The target is a Fic family protein from Gammaproteobacteria.

Target sequence: MLKAKFWRRIDQTQLTKKQAKVLNRMLDGDFEQGINSSQYQKVAEVSRPTATRHLAHLVELGCLKSTGAGGRSTRYILNYI

Starting antibody Fv, numbered sequentially along each chain: VH: QVQLVQSGAEVKKPGSSVKVSCKASGGDLSIYPISWVRQAPGQGLEWMGWIFLILDKENYAQKFQGRVIITADESSNTAYMELNSLKSEDTAVYYCAKGATIKVGGRYTNTYGLFDIWGQGTMVTVSS VL: DIVLTQTPLSLPVSLGDQASISCRSSQSLLDSNGNTFLHWYLQKPGQSPKLLIYKVSNRFSGVPDRFSGSGSGTDFTLKISRVEAEDLGVYFCSQSLNNPGATFGAGTKLELK

Predicted structure:
Amino acid sequence: MLKAKFWRRIDQTQLTKKQAKVLNRMLDGDFEQGINSSQYQKVAEVSRPTATRHLAHLVELGCLKSTGAGGRSTRYILNYI
Amino acid sequence: QVQLVQSGAEVKKPGSSVKVSCKASGGDLSIYPISWVRQAPGQGLEWMGWIFLILDKENYAQKFQGRVIITADESSNTAYMELNSLKSEDTAVYYCAKGATIKVGGRYTNTYGLFDIWGQGTMVTVSS
Amino acid sequence: DIVLTQTPLSLPVSLGDQASISCRSSQSLLDSNGNTFLHWYLQKPGQSPKLLIYKVSNRFSGVPDRFSGSGSGTDFTLKISRVEAEDLGVYFCSQSLNNPGATFGAGTKLELK
Repeated sequence: MLKAKFWRRIDQTQLTKKQAKVLNRMLDGDFEQGINSSQYQKVAEVSRPTATRHLAHLVELGCLKSTGAGGRSTRYILNYI
Repeated sequence: QVQLVQSGAEVKKPGSSVKVSCKASGGDLSIYPISWVRQAPGQGLEWMGWIFLILDKENYAQKFQGRVIITADESSNTAYMELNSLKSEDTAVYYCAKGATIKVGGRYTNTYGLFDIWGQGTMVTVSS
Repeated sequence: DIVLTQTPLSLPVSLGDQASISCRSSQSLLDSNGNTFLHWYLQKPGQSPKLLIYKVSNRFSGVPDRFSGSGSGTDFTLKISRVEAEDLGVYFCSQSLNNPGATFGAGTKLELK
């Protein structure tokens, strides 16, 4: 229900398969307190710099929003708005 | 905020090639479509192509297909445009431009044809 | 391909005048979702173009409210309610309905009488 609403807001043609995989994991209830770049790296099987770029792009598109002040330990949560 | 700084002016002979660079600062160029647009003296603007590095995609205007190569290097945060087989009518200022991210129908979308940030331009003169 | 025709090509004004620039498209710029992909840029002398208005009437960040855009379908207008010296330059309309990129009008030069 919320998962279907989430995907209707997002242009999936502008996401990589790895970004979509991570979003689906989060929509299924994983990382309820947010995902950081290290956790993203492990789930998506990408380098740390790639994880950072993917997360920044997901924020740009409004899929995620960052929590806290930023920096290396920044966490990202789903943006339902 | 993103800024785009381009390489300096070039003077080229017909038949040669030119490669113009566009370095981004204040953001990662890989997460935006980056276009190249040129302006010949006394003429309007002409879109040449874009690259969208995070998706590993590029697209070229039909007029330039086969003569233009657009690339980007993630590690240096720099995009490049190479134009081959230069002719005098290729004399122009060449701009790189960032695609805007806007809300379309309630969705945030990277745009390929709406440019919110432009480089300063690079004059390329092709003369005998 | 979509052709944009701007009129006039040159618009002499005095400071404080109202100015109006027309852009006509060879095809409707309305998509199936009701969005119209017509944009305006200003290129001041010796500078790169700068985004002024997107999607007909949306002012880009930092653009003064004396600039307004209107129109629908194939006919579009940019208005400046009171021209200031910083407004002088060449105005381009642009469309982005086509997937591979953008096309531009030939430009309208706003210049002092």

All structures and binding effects described here were computed, and none was measured.

## Trial 1: CDR-H3 and CDR-L1

Together, H:R107K, H:Y108V, H:N110I and L:F37W were predicted to strengthen binding greatly, and this variant became the running best. (H: and L: mark the antibody's heavy and light chains; unprefixed residues are the target's.)

H:Asn110 had touched Gln14 and hydrogen-bonded to His57. H:Ile110 gave up both but kept a backbone hydrogen bond to Gln14, and its nonpolar side chain settled against Glu60 and Leu61. H:Val108 touched Leu61 as the tyrosine had, while H:Lys107 retained Arg9 but lost Ile10. Position L:37 had no lasting target contact before or after. Better hydrophobic packing around Leu61 may explain the gain, but no substitution was isolated.

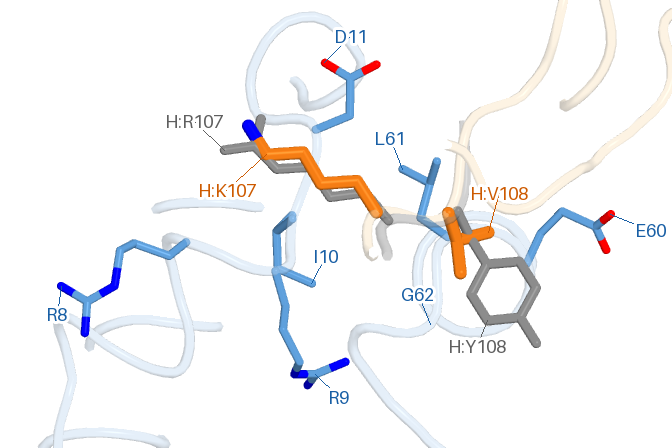
H:R107K and H:Y108V near Arg9, Ile10 and Leu61, with old side chains gray, new ones orange and target residues blue. The close-ups each come from a single predicted structure, whose polar contacts are dashed; the discussion ignores those that don't recur across predictions.

## Trial 2: H:Ile54

H:I54V, in CDR-H2, was predicted to be harmless but no help, and the running best was unchanged. Valine, one carbon shorter, still rested against His54 and His57 and also touched Arg53. Nearby, H:Ser30 gained contact with Arg53 as H:Asp28 lost it. Either branched hydrophobic side chain apparently suited this face of the target helix.

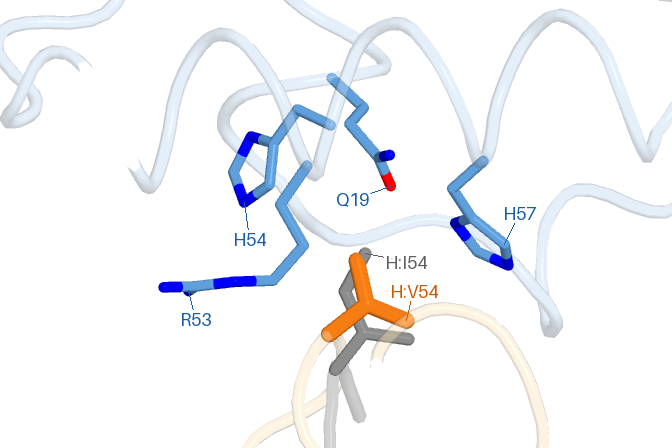
H:I54V beside Arg53, His54 and His57.

## Trial 3: H:Leu53

The CDR-H2 substitution H:L53P was computed to be favorable and joined the running best. Neither leucine nor proline made sustained contact with the target, so the contacts did not explain the gain. Proline restricts the backbone and may have steadied the loop carrying H:Ile54 and H:Leu55.

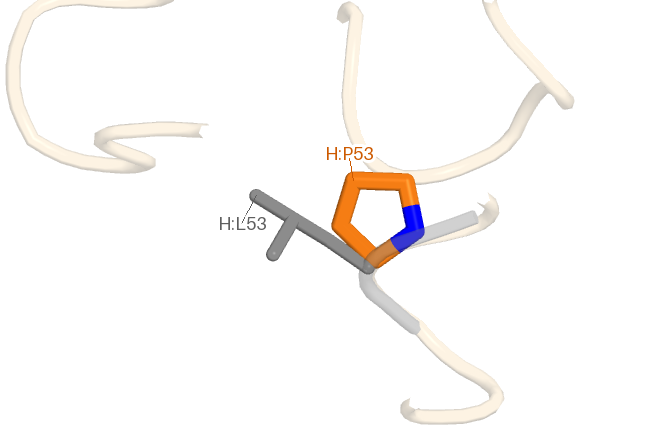
H:L53P, with no target residue close enough to be drawn.

## Trial 4: All three heavy-chain CDRs

Combining H:Y32R, H:L55Y, H:K107R and H:I110S was predicted to be very harmful, and the set was discarded. In the running best, H:Tyr32 hydrogen-bonded to Glu60, H:Leu55 touched Gln14, H:Lys107 lay along Arg8 and Arg9, and H:Ile110 met Glu60 and Leu61. The variant could not be placed reliably on the target, so its contacts were unknown. Replacing both large neighbors of Glu60 may have been costly, though this was only an inference.

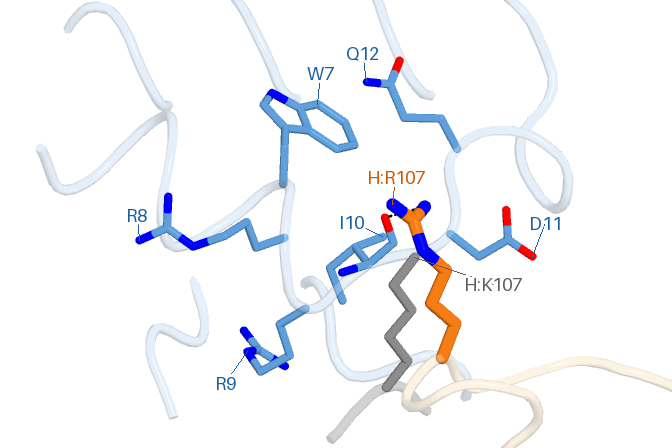
H:K107R near Arg8, Arg9, Ile10 and Asp11.

## Trial 5: H:Thr109

With H:T109Y, in CDR-H3, predicted binding was essentially unchanged, and threonine stayed. Its hydroxyl had hydrogen-bonded to Asp11, whereas the much larger tyrosine found no stable partner. Meanwhile H:Phe52 gained contact with Gln14, and H:Lys107 exchanged Arg8 for Asp11. The hydrogen bond seemed either to contribute little or to be offset by these shifts.

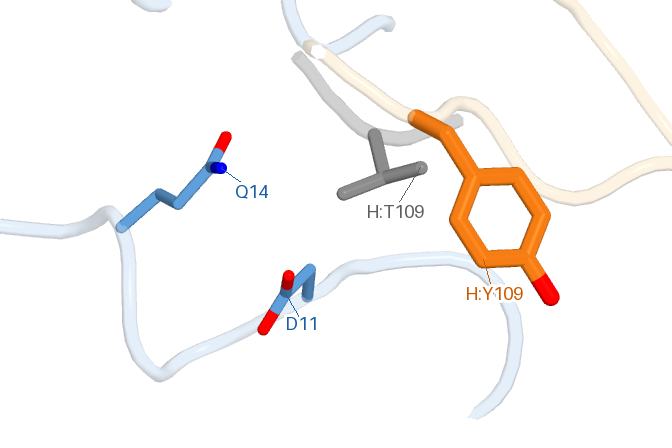
H:T109Y near Asp11 and Gln14.

## Trial 6: H:Phe52

H:F52Y, in CDR-H2, was predicted to be helpful and was carried into the running best. Phenylalanine had only grazed Gln14 and His57. Tyrosine sat against Gln14 and hydrogen-bonded to both, linking a target loop to the helix, although H:Lys107 lost contact with Arg8. Because the two side chains differ only by a hydroxyl, which can both donate and accept hydrogen bonds, those new bonds were the likely source of the gain.

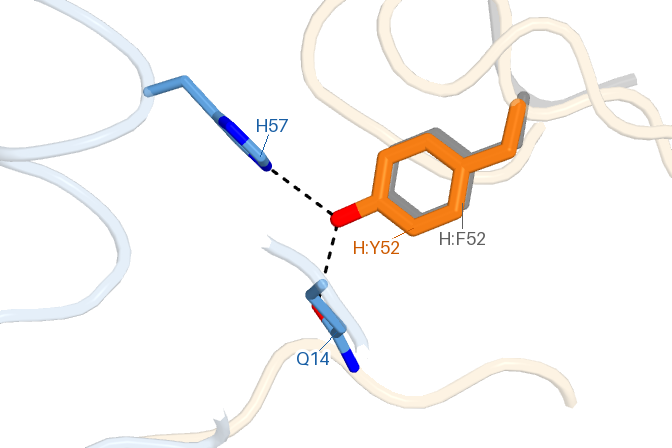
H:F52Y with Gln14 and His57.

## Trial 7: H:Tyr52

At the same position, H:Y52D was predicted to weaken binding sharply, so tyrosine was retained. Aspartate held neither Gln14 nor His57. Elsewhere, H:Asp28 lost its salt bridge to Arg53 and H:Ile54 left His54, while H:Ser30 and H:Ile31 came against Arg53. Polarity alone was evidently insufficient: the ring probably filled space and carried the hydroxyl to partners that a short, charged side chain could not reach.

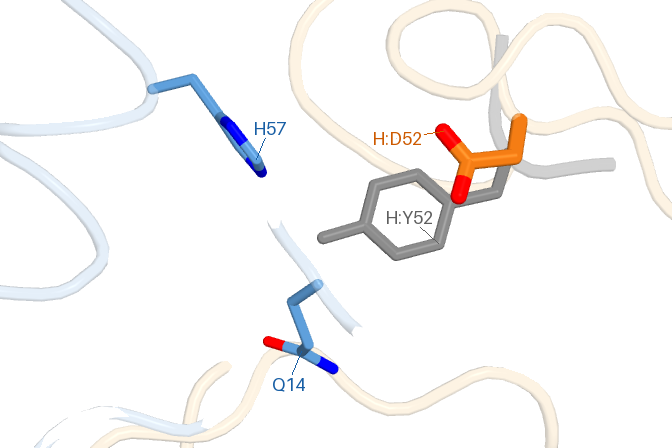
H:Y52D near Gln14 and His57.

## Trial 8: H:Ile31

H:I31H, in CDR-H1, was computed to be strongly unfavorable and was dropped. Isoleucine had spanned Ala56, His57 and Glu60. Histidine kept Ala56 and His57 and added a hydrogen bond to the Arg53 backbone, but lost Glu60. H:Thr109 also lost its bonds to Asp11 and Gln14. A flat, polar ring may have fitted this patch poorly, and its new hydrogen bond did not compensate.

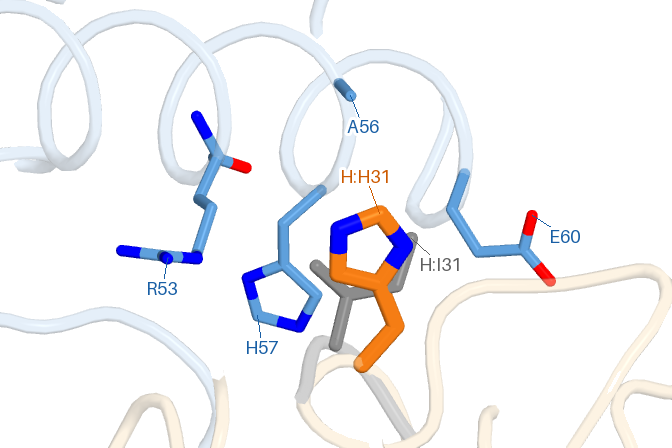
H:I31H beside Arg53, Ala56, His57 and Glu60.

## Trial 9: Polar and charged side chains

The set H:Y32N, H:Y52N, H:K107D and H:I110R was predicted to weaken binding severely and was not kept. It removed the tyrosines bonded to Glu60, Gln14 and His57, reversed a charge beside Arg9, Ile10 and Asp11, and replaced the isoleucine next to Leu61. No trustworthy binding arrangement emerged. Trial 7 suggested that shortening H:Tyr52 contributed, but the effects could not be separated.

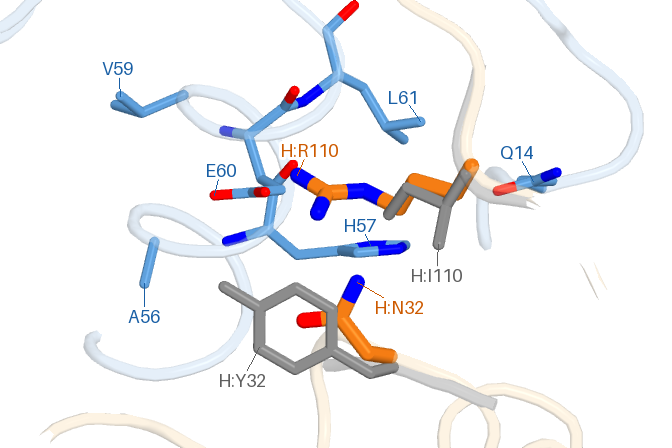
H:I110R and H:Y32N near Gln14, Glu60 and Leu61, with the variant laid onto the earlier design's pose.

## Trial 10: CDR-H1 and CDR-H3

H:Y32I, H:T101V, H:I110N and H:Y112F were jointly predicted to be very harmful, leaving the running best in place. H:Tyr32 and H:Thr101 had each hydrogen-bonded to Glu60. Their replacements lacked hydroxyls: valine still touched it, and isoleucine hardly did. H:Asn110 kept only the backbone bond to Gln14, position H:112 remained marginal, and the H:Asp28 salt bridge disappeared. Depriving the Glu60 carboxylate of its donors was a plausible cause.

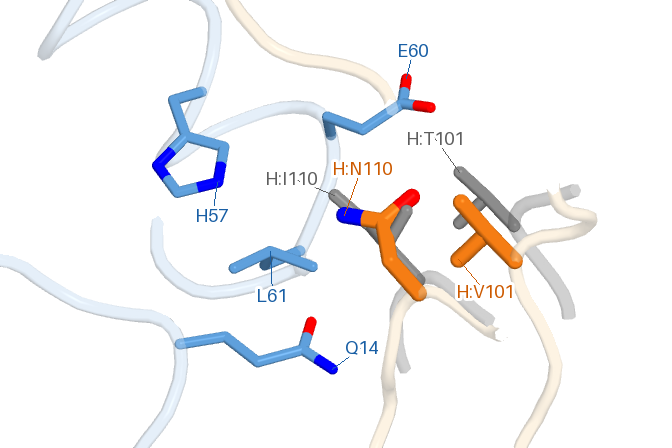
H:I110N and H:T101V near Gln14, Glu60 and Leu61.

## Trial 11: CDR-H2 and CDR-H3

Made together, H:Y52R, H:I54F, H:G106L and H:T109S were computed to be highly unfavorable and were set aside. H:Arg52 bonded to His57 but, unlike tyrosine, missed Gln14. H:Phe54 extended the isoleucine's contacts to Thr16, H:Leu106 reached Arg8 where glycine had only skimmed Arg9, and H:Ser109 preserved the bonds to Asp11 and Gln14. H:Leu55 left Gln14, and H:Asp28 left Arg53. The bulkier CDR-H2 may have sat less well, outweighing the added contacts.

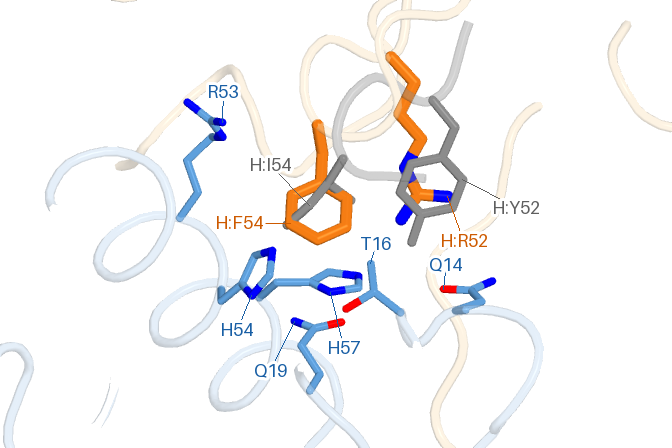
H:I54F and H:Y52R near Gln14, Thr16, His54 and His57.

## Trial 12: CDR-H3

The combination H:G106I, H:K107R, H:V108R and H:I110N was predicted to be harmless, with no clear gain, and was not adopted. H:Asn110 again lost the isoleucine's contacts with Glu60 and Leu61. However, H:Arg108 stayed against Leu61 and bonded to the Glu60 backbone, H:Arg107 bonded to the Arg8 backbone, and H:Ile106 met Arg8 and Arg9. These additions may have balanced the loss. The result also suggested that H:I110N alone did not account for trial 10.

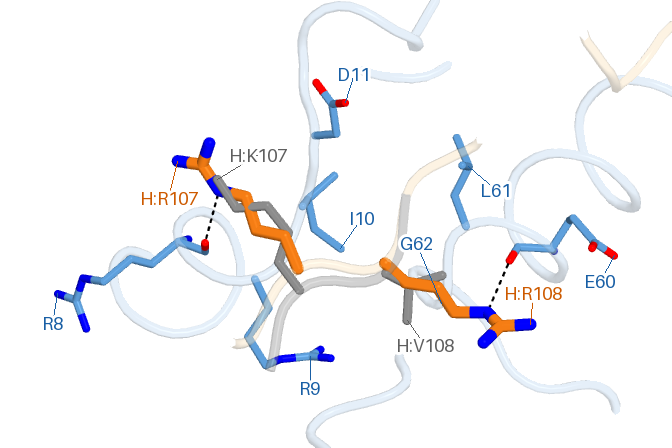
H:K107R and H:V108R near Arg8, Arg9, Glu60 and Leu61.

## Trial 13: All three heavy-chain CDRs

H:Y32K, H:L55V, H:K107H and H:I110T were together predicted to weaken binding greatly, and none was kept. H:Lys32 replaced the tyrosine's hydrogen bond and packing with a salt bridge to Glu60, while H:Val55 added Leu15 to Gln14. H:His107 touched only Arg9, and H:Thr110 retained just the backbone bond to Gln14. H:Ile31 also slipped off Glu60, and H:Tyr52 lost its Gln14 bond. Charge pairing apparently could not make up for the looser fit.

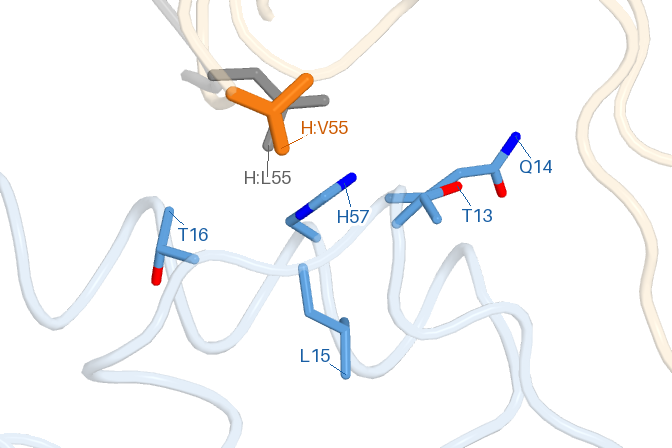
H:L55V near Gln14, Leu15 and His57.

## Trial 14: H:Ser30

H:S30R, in CDR-H1, was computed to be neutral, so serine remained. Serine had scarcely reached Arg53. Arginine lay against it, but brought two positive charges close together, and H:Ile31 traded Glu60 for Arg53. The extra packing and the repulsion may have roughly cancelled.

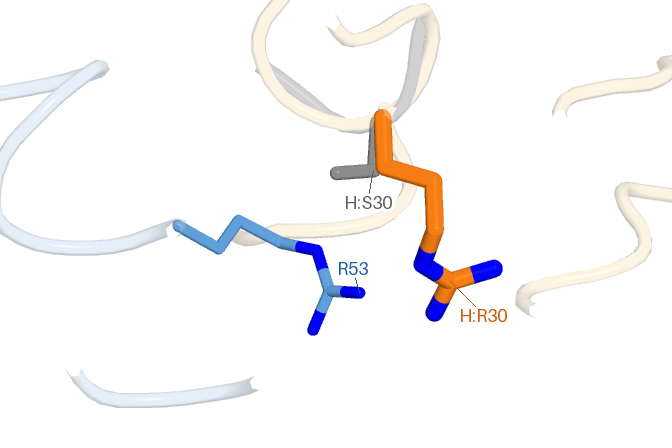
H:S30R next to Arg53.

## Trial 15: Nonpolar side chains

As a group, H:I31L, H:Y52F, H:I110A and H:Y112W were predicted to be very harmful and were rejected. H:Leu31 kept Ala56 and His57 but lost Glu60, H:Phe52 lost the tyrosine's hydrogen bonds, and H:Ala110 kept only its backbone bond. H:Trp112 lacked even the faint contact with Gln14, and H:Thr101 came away from Glu60. Undoing trial 6 probably contributed, as did thinning the contacts around Glu60.

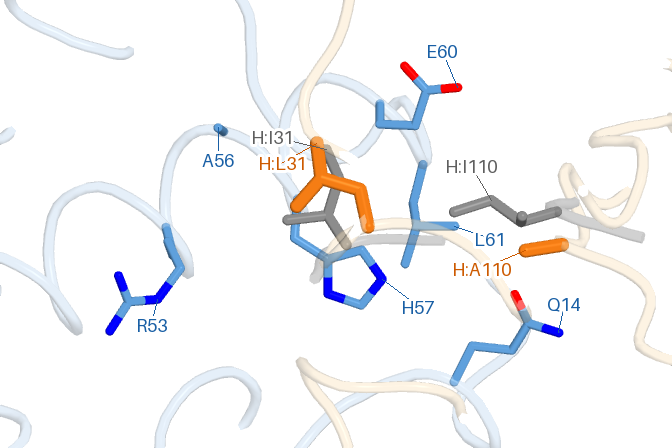
H:I31L and H:I110A near Ala56, His57, Glu60 and Leu61.

## The best design and the target's preferences

The best design came from trial 6 and carried H:F52Y, H:L53P, H:R107K, H:Y108V, H:N110I and L:F37W. It had a confidently modelled interface and was predicted to bind far more strongly than the starting design.

Final sequence: VH: QVQLVQSGAEVKKPGSSVKVSCKASGGDLSIYPISWVRQAPGQGLEWMGWIYPILDKENYAQKFQGRVIITADESSNTAYMELNSLKSEDTAVYYCAKGATIKVGGKVTITYGLFDIWGQGTMVTVSS VL: DIVLTQTPLSLPVSLGDQASISCRSSQSLLDSNGNTWLHWYLQKPGQSPKLLIYKVSNRFSGVPDRFSGSGSGTDFTLKISRVEAEDLGVYFCSQSLNNPGATFGAGTKLELK

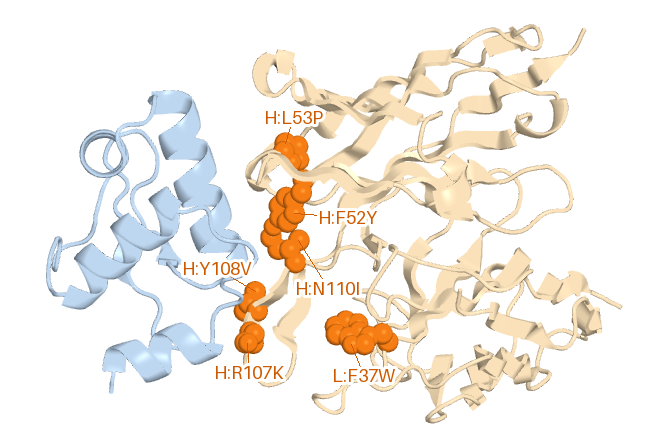
The whole final complex, with the target pale blue, the binder pale orange and side chains that differ from the start as orange spheres.

The predictions favored a heavy chain gripping both the helix from Arg53 to Leu61 and the loop around Gln14. The clearest preferences, supported by single substitutions, were tyrosine at H:52 to bridge Gln14 and His57, isoleucine over histidine at H:31, and proline at H:53. Isoleucine or valine suited H:54.

Glu60 appeared to prefer hydroxyl donors at H:32 and H:101 with close packing around them, although these positions changed only in combinations. Leu61 was covered by H:Val108 and H:Ile110, and an alternative CDR-H3 with Arg108 and Asn110 fared similarly. H:Asp28 and the framework residue H:Glu74 complemented Arg53 with salt bridges. H:30 and H:109 tolerated larger side chains without benefit.

The predictions argued against removing the ring or hydroxyl at H:52, putting histidine at H:31, or stripping several partners from Glu60 at once.